Mutations in a minibinder against PurS

The target is phosphoribosylformylglycinamidine synthase subunit PurS from Nitrososphaerota.

Target sequence: MGRYLVVVTIENKEQVGDPEGETIKKDLIFRSGYSNVESVRSAKCYNIIINTETENEAEKEVTRLCDELRIYNPIVSNCSIGPITKLSK

Starting binder sequence: NNSDEDDAFLNRILDGVRSGLKEIRGEDAEVTPRVVYADDDFIIVFASVVKDGKEEPRMFRIKLAQ

Folding the sequences together gives this model.
């Protein structure tokens, strides 16, 4: 049995505008000089801690939760699972 | 060492997020950003934005160029 942190990110699809992300990107590049920032997307982020035997099981269970609980609107948003980190506790 | 450079980089990311959110919400907004995930490819930042006694959570996924 392992303890896993599963990051779930919900963000607008690429063709949908994201003015907040554009403003953040501009400030990161202009104020801090970080040209290595390729894109910034505003998102909803869920940090889910789950106990499963393997990382693959953690991914499958969180995928089920996201789809069955309908925590996002798939018409305008993408839901991505990952990264998954095994917690040392 | 790499730990000090990583901390400086992440702090500059957080400063940029704070600055951007203050631009959007106003300079009187209290913005408390923190990194919730980071690797070589991307960073996820959570920010608590407090304005007029009202807290609003914001989250950003920042993709890094390879």
């Amino acid at each position: 049995m392992g303890r896993y942190l599963v990051v779930v990110t919900i963000e607008n699809k690429e063709q949908v505008g994201d003015p907040e992300g554009e403003t953040i990107k501009k400030d990161l590049i202009f104020r801090s000089g970080y040209s290595n920032v390729e894109s910034v997307r505003s998102a909803k982020c869920y940090n889910i801690i789950i106990n499963t035997e393997t990382e693959n099981e953690a991914e499958k269970e969180v995928t089920r939760l996201c789809d069955e609980l309908r925590i996002y609107n798939p018409i305008v948003s993408n839901c991505s699972i990952g990264p998954i980190t095994k917690l040392s506790k | 060492n790499n730990s000090d450079e990583d901390d400086a980089f992440l702090n500059r990311i957080l400063d940029g997020v704070r600055s951007g959110l203050k631009e959007i919400r106003g300079e009187d907004a209290e913005v408390t950003p923190r990194v919730v995930y980071a690797d070589d490819d991307f960073i996820i930042v959570f920010a608590s934005v407090v304005k007029d006694g009202k807290e609003e959570p914001r989250m950003f996924r920042i993709k890094l160029a390879q």

All structures and effects on binding described here come from computational prediction, not from laboratory measurement.

1. The starting binder is the first template. Its helix residue Glu23 touches target Thr23 near the like-charged Asp27, while its strand residue Phe60 lies against target Glu20, Ile24, Val40 and Ser42. What does E23K+F60D do to the interaction? Result: It loosens the predicted interaction, and no reliable bound arrangement emerges. Replacing an aromatic ring with a negative charge beside target Glu20 is a plausible cause, though neither mutation is tested alone.

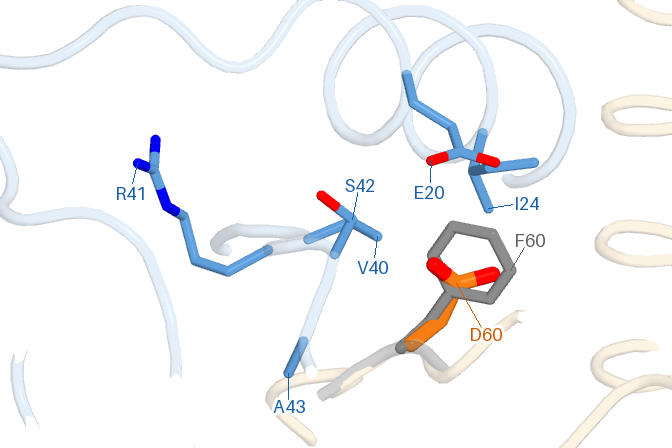
F60D overlaid on the template's pose, with the old side chain gray, the new one orange, and target residues including Glu20, Ile24, Val40 and Ser42 blue. Dashes in these pictures mark polar contacts in a single prediction; the description keeps to bonds found in a majority of the models.

2. In the binder's helix, Gly20 makes a backbone hydrogen bond to target Asp27. Does G20T make the binder stickier? Result: Yes, it is predicted to be stickier, and this candidate becomes the template. Thr20 hydrogen-bonds to target Asp27 and rests against it, Thr23 and Ile24, probably filling space that glycine leaves empty. Binder Glu23 also gains a salt bridge to target Arg31.

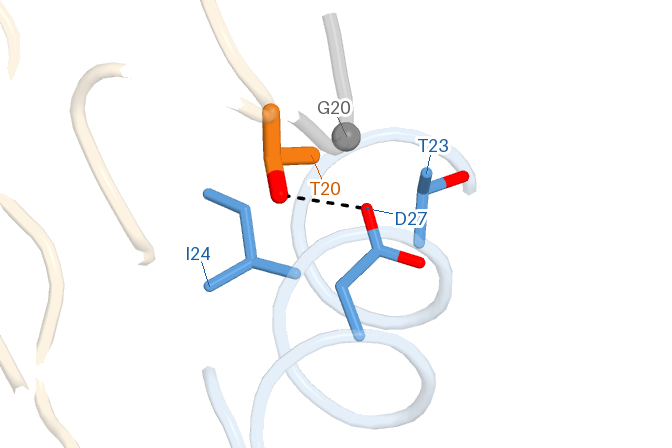
G20T with target Thr23, Ile24 and Asp27.

3. Binder Leu21, in the helix, touches target Glu20. Binder Met59, in the third strand, pairs its backbone with target Ala43 and contacts Cys45. Is binding lower or higher after L21K+M59V? Result: Predicted binding is much lower, and the binder cannot be placed with confidence. A new charge and a shorter side chain may disturb nonpolar packing, but their effects cannot be separated.

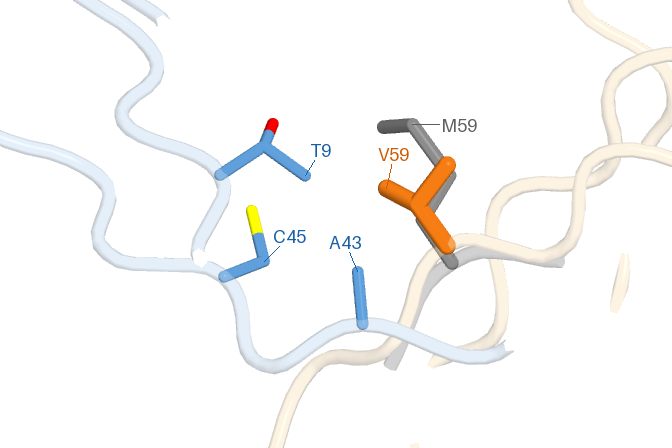
M59V with target Thr9, Ala43 and Cys45.

4. The binder's Ile24 reaches from the helix to target Glu20 and Thr23. Does I24R damage the interface? Result: Yes, binding is expected to suffer. Arg24 keeps only the contact with target Thr23 and forms no salt bridge with Glu20, suggesting that compact nonpolar packing serves better here than an opposite charge.

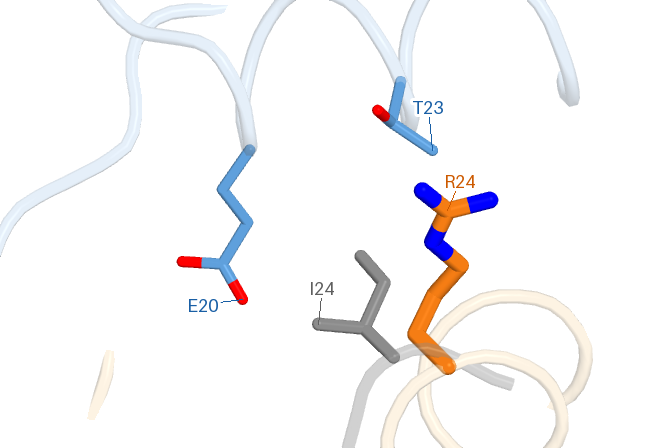
I24R with target Glu20 and Thr23.

5. Binder Arg25, also in the helix, forms a salt bridge with target Glu20. If we introduce R25V, should we expect improvement? Result: No, expect a large decline. No dependable pose is found. Valine is short and uncharged, so losing the salt bridge is a likely cause.

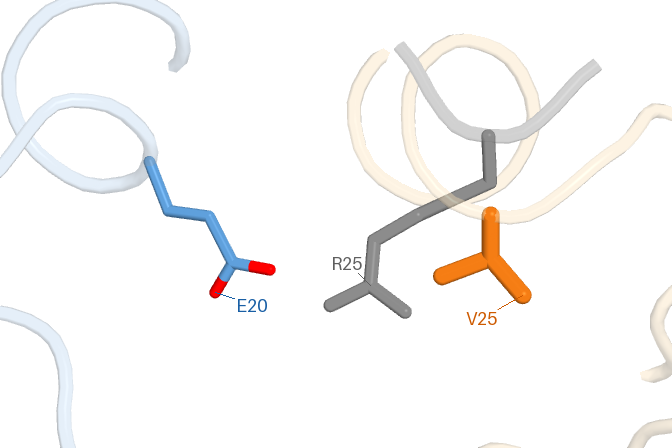
R25V with target Glu20.

6. Binder Phe60 sits against target Glu20, Ile24, Val40 and Ser42. Could F60Y cost the binder some grip? Result: No, the modelled grip tightens, and the mutation joins the template. Tyr60 keeps these contacts except Val40 and adds a hydrogen bond to target Glu20, although binder Leu21 and Ile24 stop touching that residue. A ring with a hydroxyl seems to suit this partly polar patch.

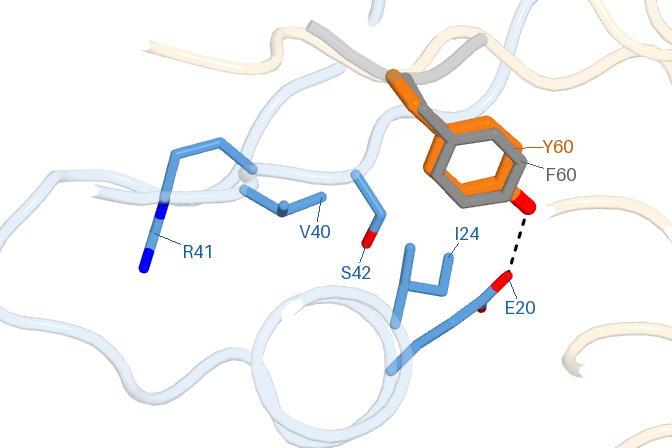
F60Y with target Glu20, Ile24, Val40 and Ser42.

7. In the binder's third strand, Ile62 nestles against target Val37 and Val40. What does I62V do to the interaction? Result: It greatly loosens the predicted interaction. Val62 is one carbon smaller but touches both target valines, so the contacts do not explain the drop.

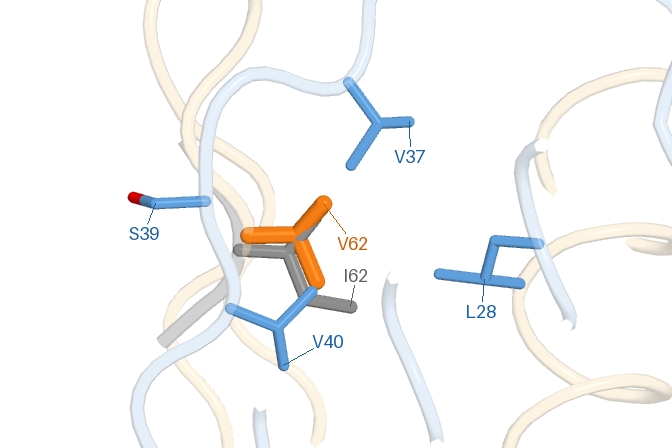
I62V with target Leu28, Val37, Ser39 and Val40.

8. On the same strand, binder Arg61 forms a salt bridge with target Glu11 and pairs its backbone with target Arg41. Does R61Y make the binder stickier? Result: No, it is predicted to be about equally sticky, and the template keeps arginine. Tyr61 preserves the backbone pairing and leans on target Arg41, while binder Lys63 gains a salt bridge to target Glu38. These gains may offset the lost charge pair.

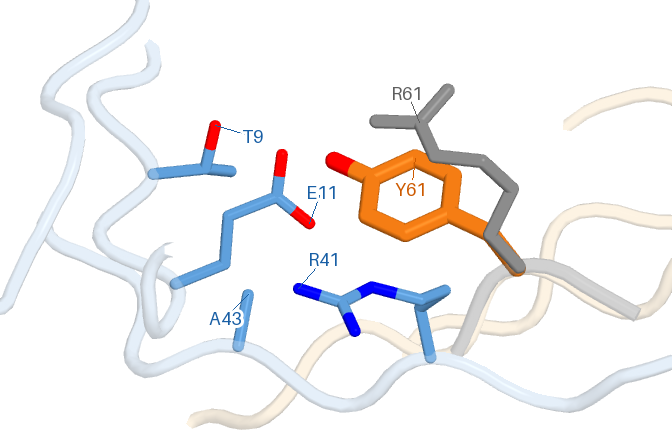
R61Y with target Thr9, Glu11, Arg41 and Ala43.

9. Binder Glu23 has a salt bridge to target Arg31 but lies near the negative charge of target Asp27. Is binding lower or higher after E23A? Result: Predicted binding is higher, and the mutation is carried forward. Ala23 has no lasting contact with the target, while binder Pro57 now touches target Asn47. Relief of charge repulsion probably outweighs the lost bridge.

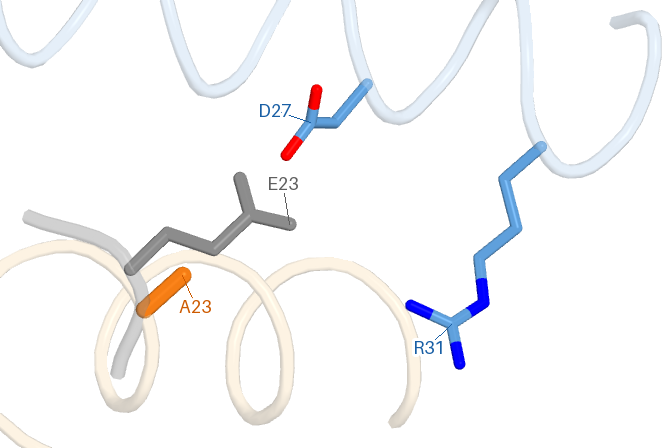
E23A with target Asp27 and Arg31.

10. In the template carrying Ala23, binder Ile62 still contacts target Val37 and Val40. Could I62V cost this binder some grip? Result: No, the computed grip stays about as before, and isoleucine is retained. Val62 again reaches both target valines. The contrast with candidate 7 may reflect the changed template or variability in the prediction.

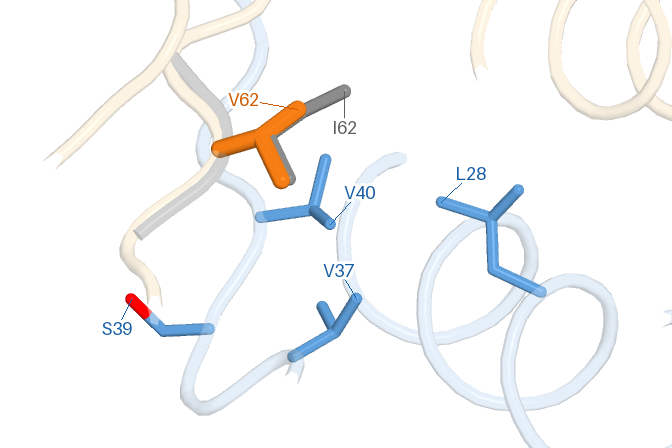
I62V beside target Leu28, Val37, Ser39 and Val40.

11. Binder Leu64, at the end of the third strand, rests on target Val37. Does L64A damage the interface? Result: Yes, binding is predicted to suffer. Ala64 only grazes target Asn36 and Glu38 and appears too short to cover the nonpolar Val37.

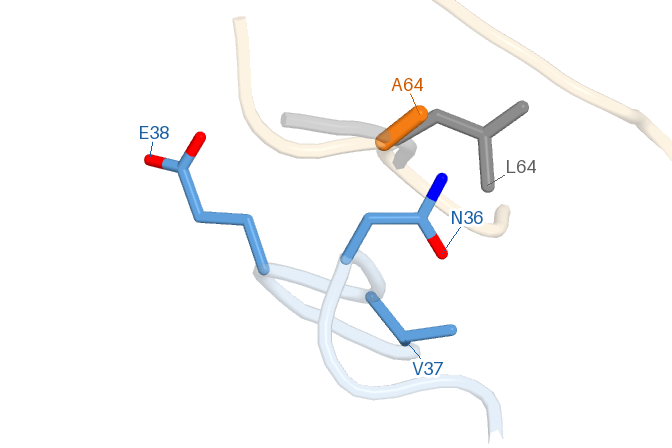
L64A with target Asn36, Val37 and Glu38.

12. Binder Phe46, in the second strand, contacts target Val7 and Pro83. The binder's loop residue Ala65 touches target Asn36 and pairs with its backbone. Should we expect F46Y+A65K to improve the binder? Result: No, expect a decline. Tyr46 trades its old partners for target Cys45 and a hydrogen bond to Asn47. Lys65 keeps its hold on target Asn36, reaches Val37 and Glu38, and hydrogen-bonds to the Ser35 backbone. Lost nonpolar packing at binder position 46 may be responsible, but the pair leaves that open.

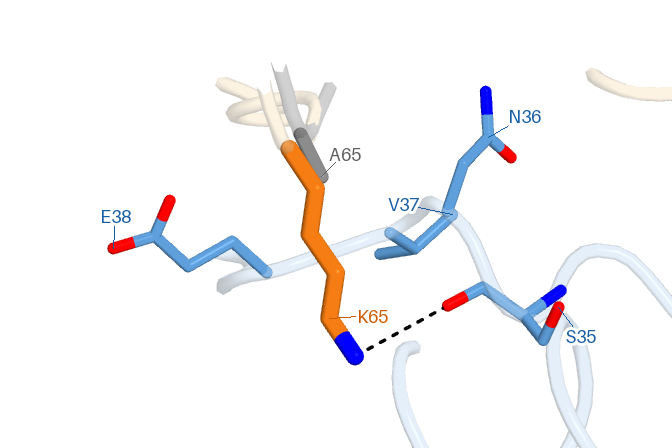
A65K with target Ser35, Asn36, Val37 and Glu38.

13. Binder Ile62 lies against target Val37 and Val40. What does I62A do to the interaction? Result: It loosens the modelled interaction sharply. Ala62 scarcely reaches target Val37, Ser39 and Val40, and binder Phe46 loses target Val7 and Pro83. A methyl group probably leaves this nonpolar site underfilled.

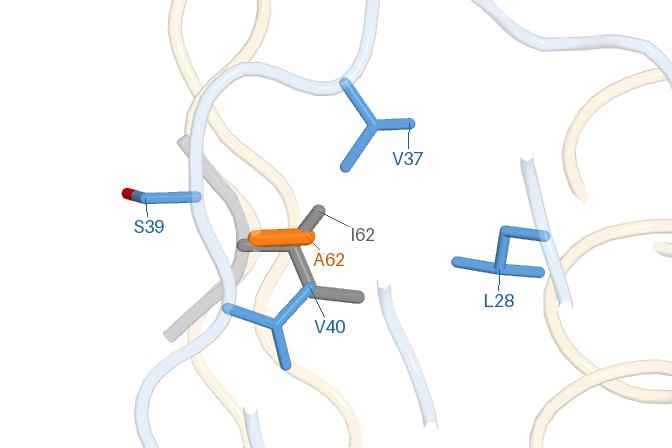
I62A with target Leu28, Val37, Ser39 and Val40.

14. Binder Arg25 still pairs its charge with target Glu20. Does R25H make the binder stickier? Result: No, it is predicted to be less sticky. His25 only brushes target Glu20, and binder Phe46 and Pro57 lose contacts too. Like valine, the shorter and mostly neutral histidine seems unable to replace the salt bridge.

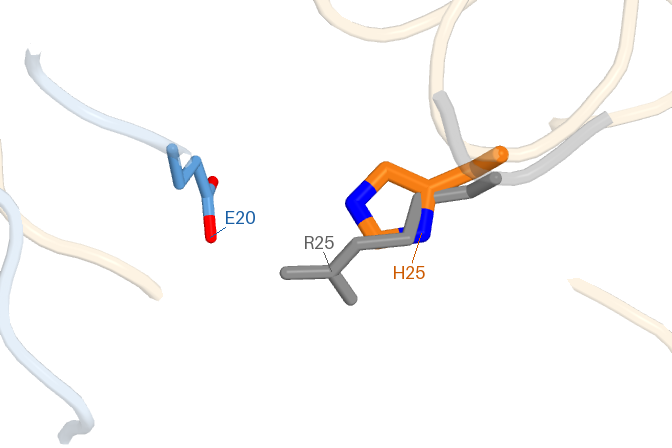
R25H with target Glu20.

15. Binder Leu64 touches target Val37, while binder Ala65 contacts target Asn36 and bonds to its backbone. Is binding lower or higher after L64M+A65K? Result: Computed binding is higher, and both mutations enter the template. Met64 covers target Asn36 and Val37, and Lys65 keeps the backbone bond while lying along target Asn36, Val37 and Glu38. Helix contacts also shift, with binder Thr20 losing its hydrogen bond to target Asp27. Broader coverage of the target loop may explain the gain, though neither mutation can take sole credit.

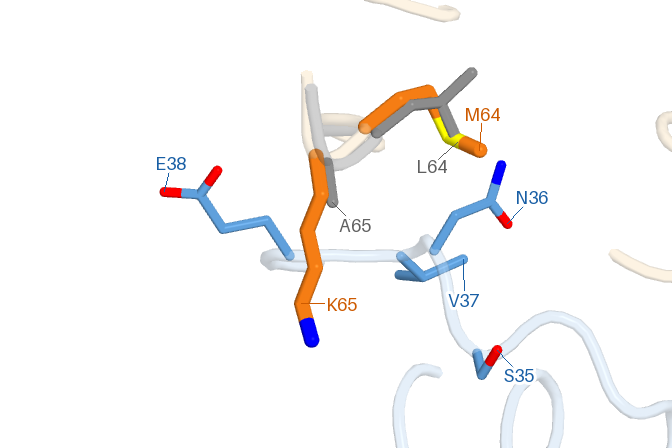
L64M+A65K with target Ser35, Asn36, Val37 and Glu38.

16. Binder Met64 lies over target Asn36 and Val37. Does M64Q damage the interface? Result: Yes, predicted binding suffers. Gln64 instead touches and hydrogen-bonds to target Tyr34. As with alanine here, contact with target Val37 is lost, which suggests that a sizeable nonpolar side chain matters more than the new bond.

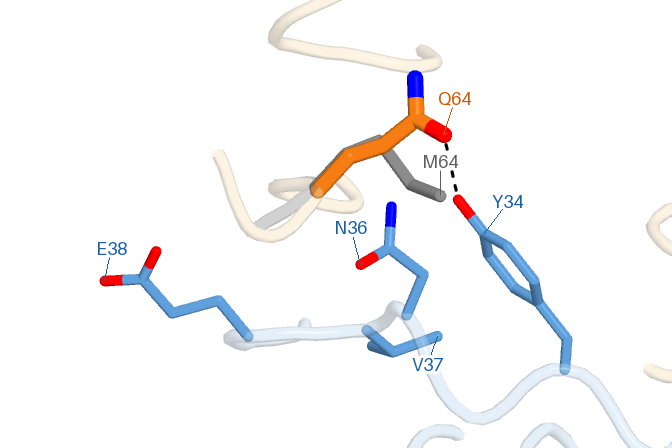
M64Q with target Tyr34, Asn36, Val37 and Glu38.

17. The binder's helix residue Gly16 makes only glancing contact with target Ile24, Asp27 and Arg31. Binder Tyr60 hydrogen-bonds to target Glu20 and touches Ile24 and Ser42. Could G16Y+Y60L cost the binder some grip? Result: Yes, the predicted grip loosens. Tyr16 meets target Leu28, Arg31 and Ser32 and bonds to the Arg31 backbone. Leu60 still contacts target Ile24 and Ser42 but cannot make the bond to Glu20. That loss would fit candidate 6, although the added bulk at binder position 16 may also contribute.

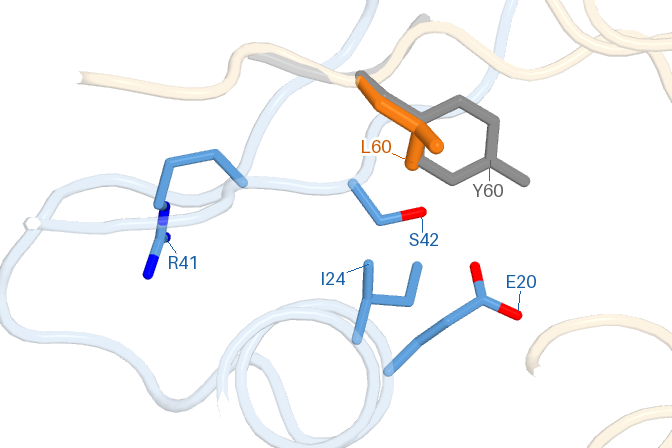
Y60L with target Glu20, Ile24, Arg41 and Ser42.

The best design overall is candidate 15, which carries G20T+E23A+F60Y+L64M+A65K. It is predicted to bind far better than the starting binder, with a confidently modelled interface.

Final sequence: NNSDEDDAFLNRILDGVRSTLKAIRGEDAEVTPRVVYADDDFIIVFASVVKDGKEEPRMYRIKMKQ

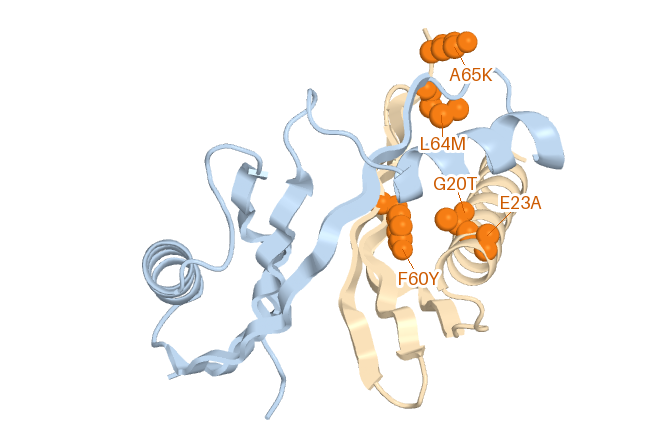
The final complex, with the target pale blue, the binder pale orange and the side chains that differ from the start as orange spheres.

Against this target, the predictions favor a binder whose third strand and following loop, positions 57 to 65, pair backbone to backbone along target Asn36 to Cys45, while its helix lies against the target's helix. Around target Glu20, they favor binder Tyr60 for its ring and hydrogen bond, with binder Arg58 supplying a salt bridge. Arginine is also preferred at binder position 25, although its salt bridge is not among the final contacts.

Near target Val37 and Val40, the predictions favor substantial nonpolar binder side chains: isoleucine at 62, where valine is unreliable, and leucine or methionine at 64, with Met64 and Lys65 together faring best. In the binder's helix, they favor threonine at 20, a small neutral residue at 23 near target Asp27, and isoleucine over arginine at 24.

They disfavor alanine at binder positions 62 and 64, glutamine at 64, and valine or histidine at 25. Aspartate or leucine at 60, and replacements for binder Gly16, Leu21, Phe46 or Met59, also look risky, though that evidence comes only from paired mutations.